# Varying a nanobody against a Neisseriaceae protein-tyrosine-phosphatase

Target phosphatase: MYQNILIVCVGNICRSPTAEQLLRKRLPKLNIYSAGLYVPAPRDADFQAIKTALKHGVIIAGHVARQLTKDMCREADLILVMEPSQIDSVAEIAPSSRSKTMLFAQWNAKKSIPDPYMQSEEFFELVYQHLEEAAELWSNKLSNQTAG

Starting nanobody: EVQLVESGGGLVQPGGSLRLSCAASGRTSSIRFQAWYRQAPGKGRELVAGILKDGILIYADSVKGRFTISRDNAKNTLYLQMNSLRPEDTAVYYCVAVALEPGPTPIQSRYRVEYWGQGTLVTVSS

Folding the sequences together gives this model.
């Protein structure tokens, strides 16, 4: 039974903070977190990501990006990444975590969710829609484990 | 933990003005984002206006030009000045603060917490 879900992207400023809130909203009884594969210094979520999420009623403001560590991976029951290559990146940090690392879009044809960083407002909206769909599909899968 | 108390709601005629206040207490130094949300009868909560930690303001399109969010850091108080009120602005208005809290484990070491006030009713009716 999953309790701790850790959502990972590269910088922890665009995709994973948004995915974190989208999944937390749908699964309020689970512990949802996020981190990044490469975070050289703490910083706020990307401003365009904040604006895009706010247009959809989702608050990611207040988020501070943080570096993924082996200990975080160990504590997670499930690790969700944006792109297939990031499964390998997580395993490089925490080799024992490979078997619990899956795609955020696992149930949406295992699509990669592209990085909108420094792209257009329209592209941020497209990525938001992919994140929202993936969160909905995951919530359907994970709700069955809490119904029993 | 942070506690939030809204005030200033009431009955006002269309075209009128109200000023909402939200007093924050507790561990207010951990707050990184503050906002006003509202919930009309039978509808979900929606963002009205927010202040980012660096002072950048965000408004919902439906209130731009009519509402002004502001903050008095000395009083730990968030304000919403609502002008040119319309019947569709009728709602319970909630103050929200997002804080970054320390936690005891690596995955919890710095995690985001949302605090919500109990709400203040604004009714816009002729």
């Amino acid at each position: 039974m999953y309790q701790n879900i850790l959502i990972v992207c590269v910088g922890n400023i665009c995709r994973s903070p948004t995915a974190e809130q989208l999944l937390r909203k749908r699964l309020p009884k689970l512990n949802i977190y996020s981190a990044g594969l490469y975070v050289p210094a703490p910083r706020d979520a990307d401003f365009q990501a904040i604006k895009t999420a706010l247009k959809h009623g989702v608050i990611i403001a207040g988020h501070v990006a943080r570096q993924l560590t082996k200990d975080m991976c160990r504590e997670a029951d499930l690790i969700l990444v944006m792109e297939p290559s990031q499964i390998d990146s997580v395993a490089e940090i925490a080799p024992s975590s490979r078997s619990k690392t899956m795609l955020f879009a696992q149930w949406n044809a295992k699509k990669s969710i592209p990085d909108p960083y420094m792209q257009s407002e329209e592209f941020f909206e497209l990525v938001y829609q992919h994140l929202e769909e993936a969160a909905e599909l995951w919530s359907n899968k994970l709700s069955n484990q809490t119904a029993g | 933990e942070v506690q939030l108390v809204e005030s200033g709601g009431g009955l006002v005629q269309p075209g009128g003005s109200l000023r909402l206040s939200c007093a924050a207490s507790g561990r207010t130094s951990s707050i990184r984002f503050q906002a006003w949300y509202r919930q009309a009868p039978g509808k979900g909560r929606e963002l009205v206006a927010g202040i980012l930690k660096d002072g950048i303001l965000i408004y919902a399109d439906s209130v731009k030009g009519r509402f002004t969010i502001s903050r008095d850091n000395a009083k730990n108080t968030l304000y919403l000045q609502m002008n040119s009120l319309r019947p569709e602005d009728t709602a319970v208005y909630y103050c929200v603060a997002v804080a970054l809290e320390p936690g005891p484990t690596p995955i919890q070491s710095r995690y985001r917490v949302e605090y919500w006030g109990q709400g203040t009713l604004v009714t816009v009716s002729s």

Numbering runs sequentially along each chain and follows no antibody scheme. Every structure and binding effect described here is computed, not measured.

The binder's CDR2 lies against target Phe47, Ile50 and Leu54. CDR1 and nearby framework residues cover the target loop from Ile59 to Val64, while CDR3 reaches target Gln21 and a patch formed by Leu6, Tyr33, Glu75 and Ala76. Each candidate is built on the best design so far, the current lead, and compared with it.

## R32T

Binder Arg32 forms a salt bridge with target Asp44, hydrogen-bonds to the Gly62 backbone and touches Val64. Following R32T, the target is predicted to be bound about as well as by the current lead, which stays. Threonine keeps only the Gly62 contacts, suggesting that the salt bridge adds little.

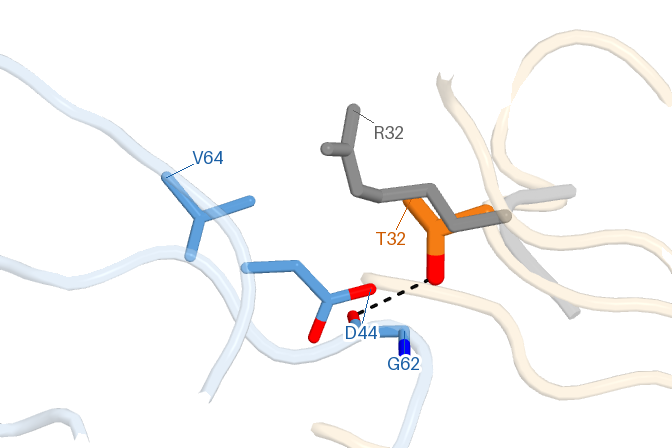
R32T beside target Asp44, Gly62 and Val64, with the old side chain gray, the new one orange and target residues blue. These views use one predicted model apiece and draw its polar contacts as dashes; the discussion ignores those that don't recur across predictions.

## L52I/T105V

Binder Leu52 rests on target Phe47 and Ile50, and binder Thr105 hydrogen-bonds to target Glu75. The model suggests that L52I/T105V leaves affinity where it was, so neither change is kept. Isoleucine fills the same hydrophobic role. Valine lacks the bonding hydroxyl, a loss perhaps offset by a new backbone bond between binder Ser109 and target Arg66.

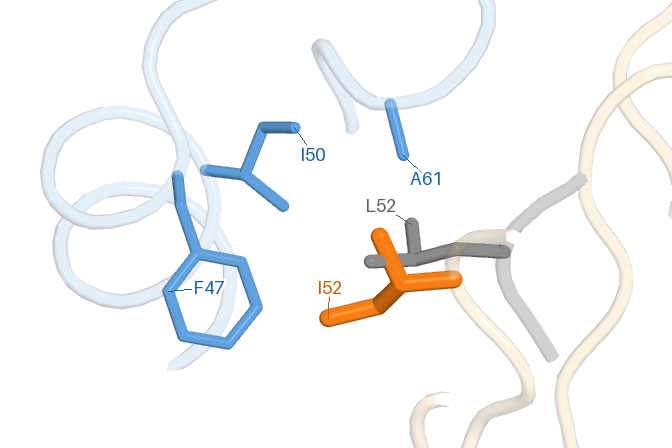
L52I beside target Phe47, Ile50 and Ala61.

## P106E

Binder Pro106 lies against target Asp71 and Glu75. With P106E, predicted affinity holds steady, and proline stays. Glutamate hydrogen-bonds to target Thr69 and, through backbone, to Glu75, but placing an acid among acids may cancel the gain.

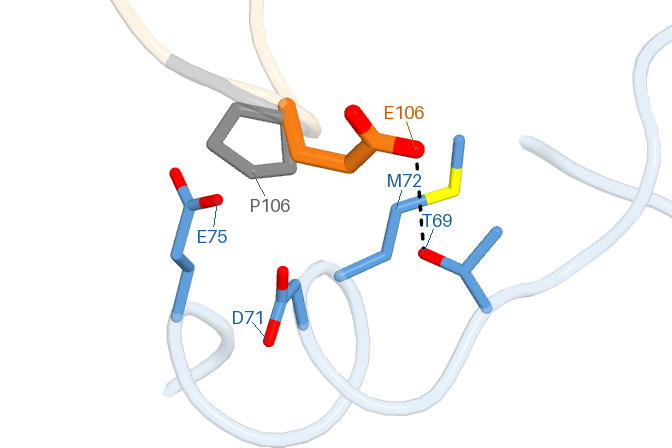
P106E beside target Thr69, Asp71, Met72 and Glu75.

## P106K/R112Y

Pro106 now changes along with binder Arg112, which hydrogen-bonds to target Gln21 and the Ile59 backbone, near the like-charged Arg24. I'd call P106K/R112Y a predicted loser for binding, and it is dropped. Lysine only grazes target Glu75, while tyrosine moves to the backbone of target Gly62 and Val64. Losing either proline's rigidity or the Gln21 bond could be responsible.

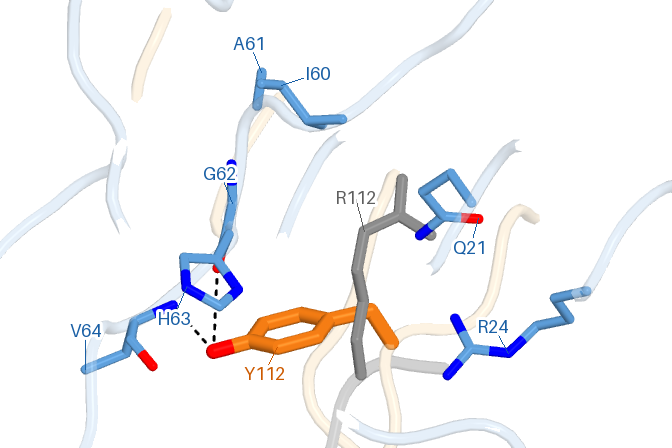
R112Y beside target Gln21, Arg24 and Ile60 through Val64.

## E114Q

Binder Glu114 scarcely reaches target Ile59. Against the target, E114Q makes for an essentially unchanged binder in the model, so the current lead stands. Glutamine settles onto Ile59, but a polar amide probably gains little from a hydrophobic neighbor.

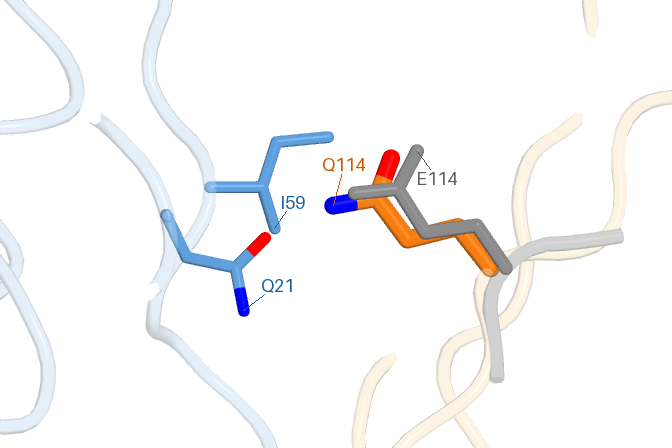
E114Q beside target Gln21 and Ile59.

## R32L/L52Y

Binder Arg32 pairs with target Asp44, and binder Leu52 meets target Phe47 and Ile50. Following R32L/L52Y, binding is expected to be far weaker, and the pair is rejected. The salt bridge disappears, tyrosine hydrogen-bonds to Asp44, and binder Ile58 leaves target Leu54. Since R32T was tolerated, suspicion falls on tyrosine's bulk, though it is not tested alone.

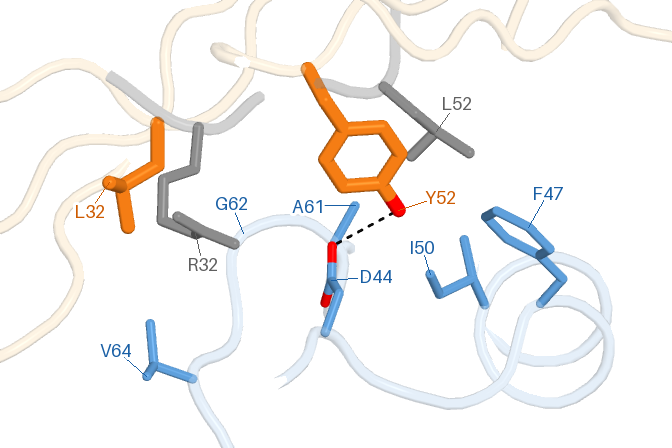
R32L/L52Y beside target Asp44, Phe47, Ile50 and Gly62.

## P102I/R110G

In CDR3, Pro102 has no lasting target contact, and Arg110 only brushes target Val64 and Arg66. The model suggests that P102I/R110G leaves affinity higher than before, making this the current lead.

Neither new residue makes much contact, although binder Val98 now meets target Gly62 and binder Arg112 shifts its packing from target Ile59 to His63. The contacts do not clearly explain the gain. The loop may settle more easily, or benefit from less positive charge near target Arg66.

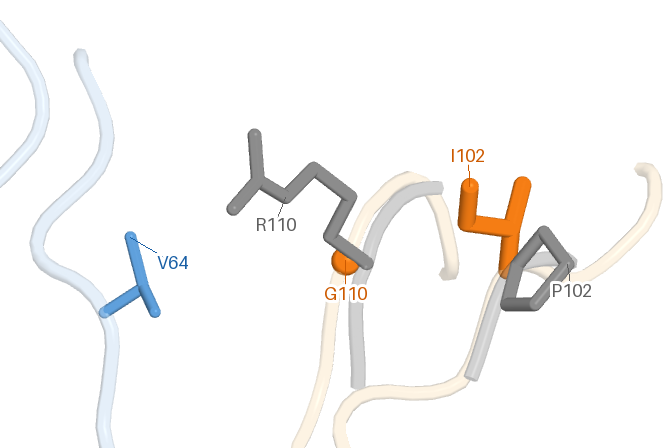
P102I/R110G with target Val64.

## I107W

Binder Ile107 nestles among target Leu6, Tyr33, Glu75 and Ala76, with backbone hydrogen bonds to Arg66 and Glu75. With I107W, computed affinity falls, so isoleucine stays. Tryptophan retains only the Tyr33 and Arg66 contacts, and binder Thr105 loses its bond to target Glu75. The ring seems too large for this hollow.

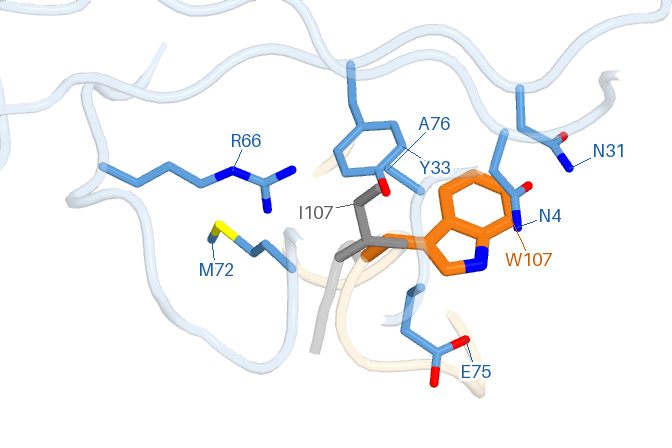
I107W beside target Tyr33, Arg66, Met72, Glu75 and Ala76.

## L52Y/I107V

Binder Leu52 touches target Phe47, while binder Ile107 fills that same hollow. I'd call L52Y/I107V a heavy loser for predicted binding, and it is discarded. Valine no longer reaches target Leu6 or Ala76. Tyrosine again bonds to target Asp44, and binder Arg32 loses its hold on target Asp44 and Gly62. Both disturbances may contribute.

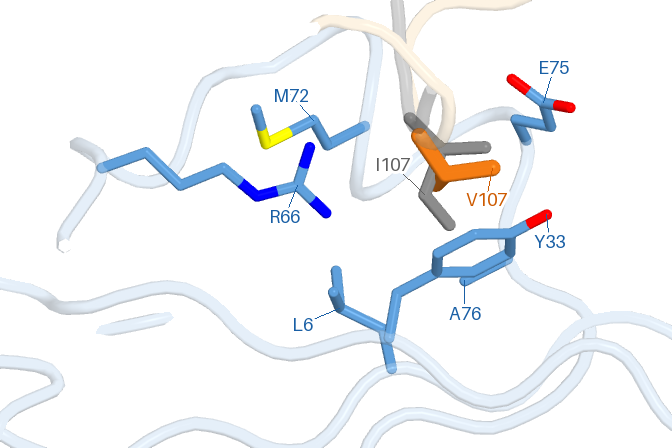
I107V beside target Leu6, Tyr33, Met72, Glu75 and Ala76.

## F33Y/V98Y

Binder Phe33 covers target Ile59 and Ala61, and binder Val98 touches target Gly62. F33Y/V98Y makes for a worse predicted binder and is not kept. The tyrosine at 33 preserves the old contacts, while the one at 98 also leans on Ile59, so the rings may crowd each other.

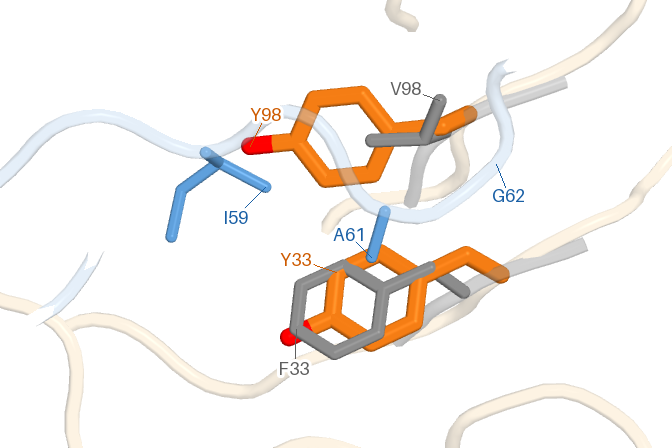
F33Y/V98Y beside target Ile59, Ala61 and Gly62.

## F33W/Q108E

Binder Phe33, over target Ile59 and Ala61, changes together with binder Gln108, which rests on target Tyr33. Following F33W/Q108E, the target is expected to be bound less well, and the current lead remains. Tryptophan loses Ile59, while glutamate stays on Tyr33. Poorer packing or the added charge could be the cost.

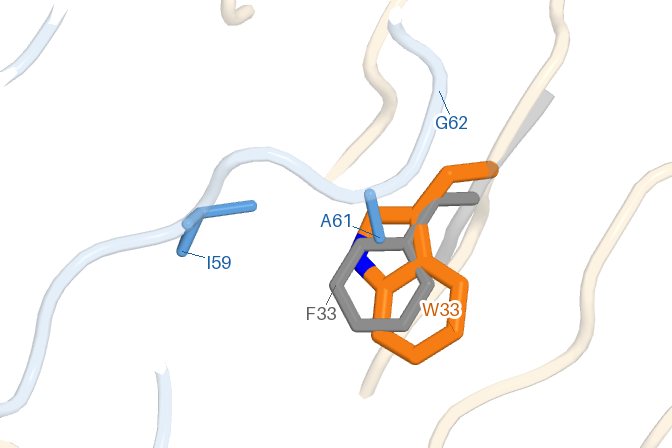
F33W beside target Ile59, Ala61 and Gly62.

## I58F

Binder Ile58 contacts target Leu54. The model suggests that I58F leaves affinity about where it was, so it is not adopted. Phenylalanine spreads across target Phe47, Ile50, Lys51 and Leu54, but binder Leu52 loses Phe47. The new packing may simply replace the old.

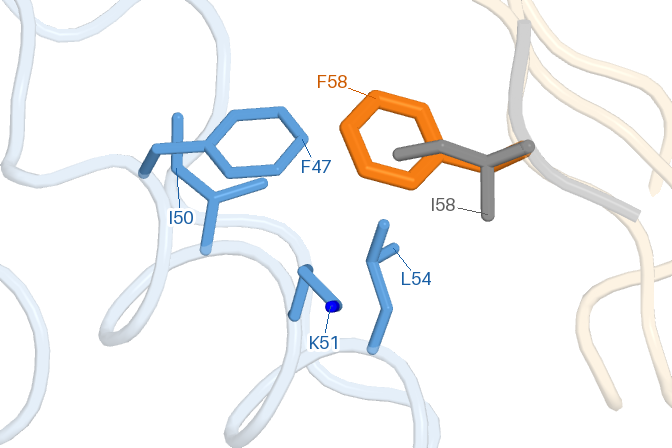
I58F beside target Phe47, Ile50, Lys51 and Leu54.

## R112F/E114A

Binder Arg112 bonds to target Gln21 and the Ile59 backbone, residues that binder Glu114 only skims. With R112F/E114A, modelled affinity falls, and both changes are dropped. Phenylalanine lies along target Gln21, Ile60, Gly62 and His63 and gains a backbone bond to Arg24, while alanine makes no stable contact. The ring's inability to replace arginine's hydrogen bonds may matter.

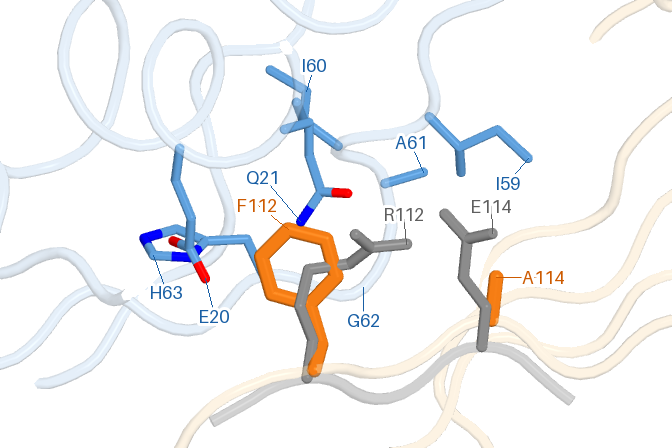
R112F/E114A beside target Gln21 and Ile59 through His63.

## I56W/I58W

In CDR2, Ile56 touches target Phe47 and Ile58 touches target Leu54. I'd call I56W/I58W a predicted winner for binding, and it becomes the current lead. Binder Trp56 spans target Phe47, Lys51 and Leu54, while binder Trp58 stays on Leu54. Broad rings plausibly cover this helix face more fully, though their separate contributions are unknown.

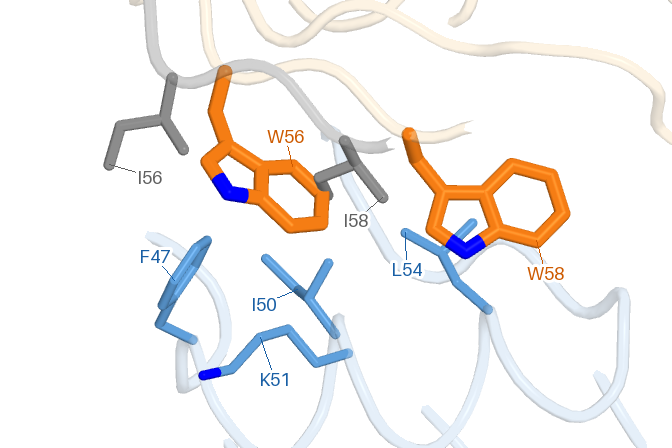
I56W/I58W beside target Phe47, Ile50, Lys51 and Leu54.

## Q34M/Q108R

Binder Gln34 has no persistent target contact, while binder Gln108 touches and hydrogen-bonds to target Tyr33. Q34M/Q108R makes for a worse binder in the model and is set aside. Arginine keeps both interactions, and binder Lys53 gains a salt bridge with target Asp44, so the contacts leave the decline unexplained.

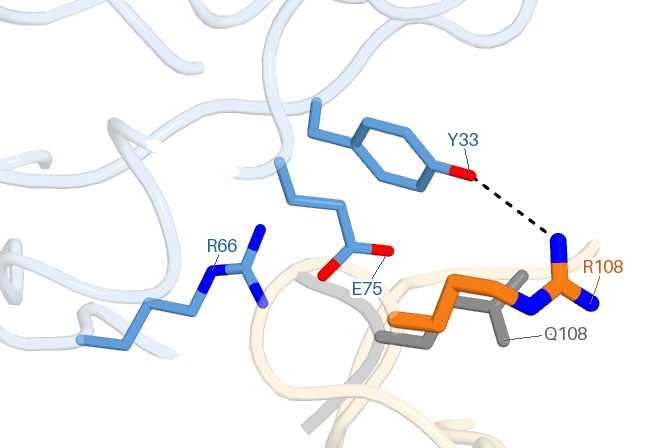
Q108R beside target Tyr33, Arg66 and Glu75.

## F33W/L52W

Binder Phe33 sits on target Ile59 and Ala61, and binder Leu52 on target Phe47. Following F33W/L52W, binding is predicted to be far weaker, so the current lead stays. Both tryptophans press on target Ala61, position 52 leaves Phe47, and binder Trp56 loses target Lys51. Crowding is a likely cause, consistent with the earlier candidates carrying a ring at 52.

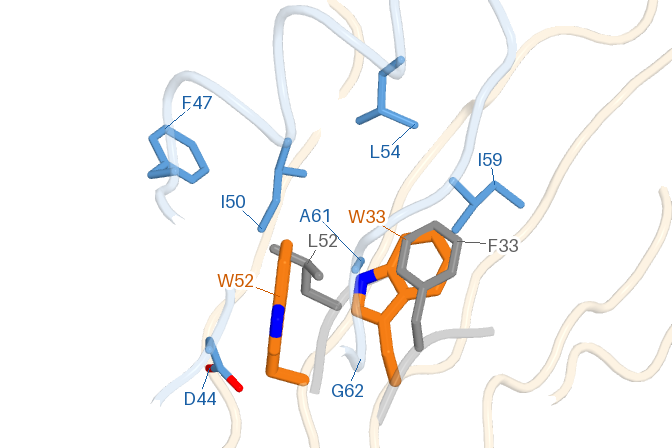
F33W/L52W beside target Phe47, Ile50, Ile59 and Ala61.

## W56Q

Binder Trp56 lies across target Phe47, Lys51 and Leu54. The model suggests that W56Q leaves affinity lower than before, so tryptophan is retained. Glutamine manages only a glancing contact with Phe47. This single change supports the idea that the helix favors a broad hydrophobic partner here.

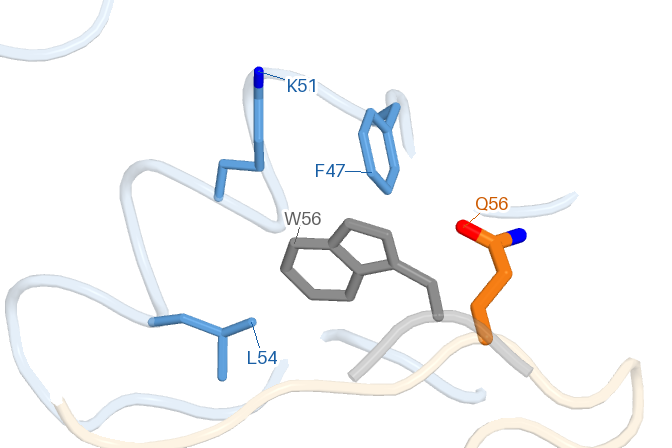
W56Q beside target Phe47, Lys51 and Leu54.

## R112T

Binder Arg112 still bonds to target Gln21 and the Ile59 backbone, close to the positive Arg24. With R112T, predicted affinity rises, and this candidate becomes the current lead. Threonine keeps a hydrogen bond to target Gln21, adds a backbone bond to Arg24 and touches Gly62. Binder Ser109 also bonds to target Arg66.

Threonine probably relieves charge repulsion while preserving the Gln21 bond. Tyrosine and phenylalanine, each tried alongside another change, removed the charge but lost that bond.

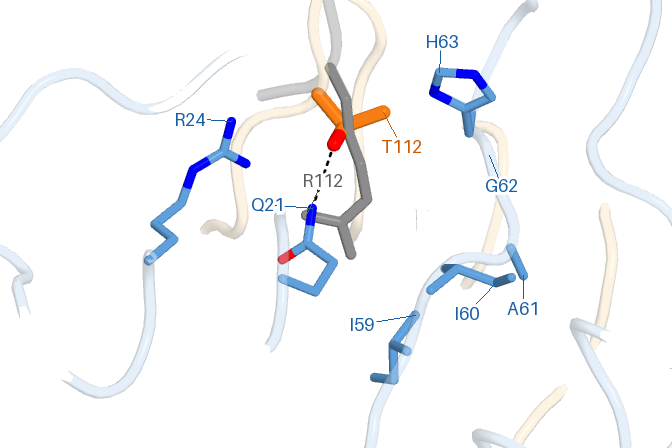
R112T beside target Gln21, Arg24 and Ile59 through His63.

## The resulting design

The best design carries I56W/I58W/P102I/R110G/R112T. It is predicted to bind far better than the start, with a confidently modelled interface.

Final nanobody: EVQLVESGGGLVQPGGSLRLSCAASGRTSSIRFQAWYRQAPGKGRELVAGILKDGWLWYADSVKGRFTISRDNAKNTLYLQMNSLRPEDTAVYYCVAVALEIGPTPIQSGYTVEYWGQGTLVTVSS

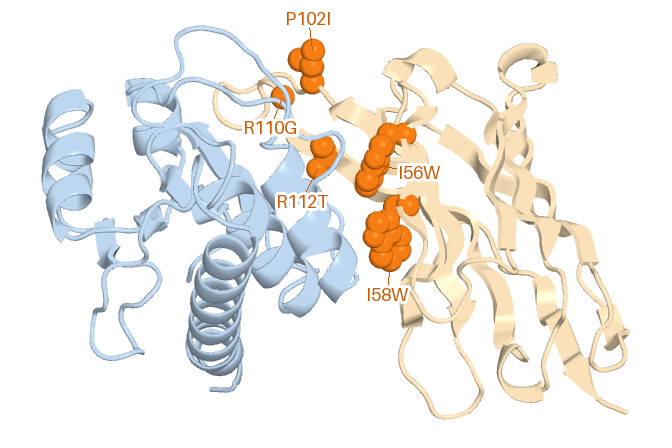
The final complex, with the target pale blue, the binder pale orange and side chains that differ from the start as orange spheres.

## What this target wants from a binder

The predictions favor broad hydrophobic cover over target Phe47, Lys51 and Leu54, supplied by binder Trp56 with Trp58 alongside. Elsewhere, fit appears to matter more than bulk. Binder Phe33 suits target Ile59 and Ala61, and binder Ile107 suits the hollow by target Leu6, Tyr33 and Ala76.

At binder position 112, they favor a small, neutral side chain that can hydrogen-bond to target Gln21 without repelling Arg24. Binder Ile102 and Gly110 are favored as a pair, for uncertain reasons.

The predictions argue against tryptophan at binder position 107 and glutamine at 56. With evidence only from combined changes, they also disfavor larger rings at 33, aromatics at 112 and especially aromatics at 52. Extra contacts alone do not guarantee better predicted binding.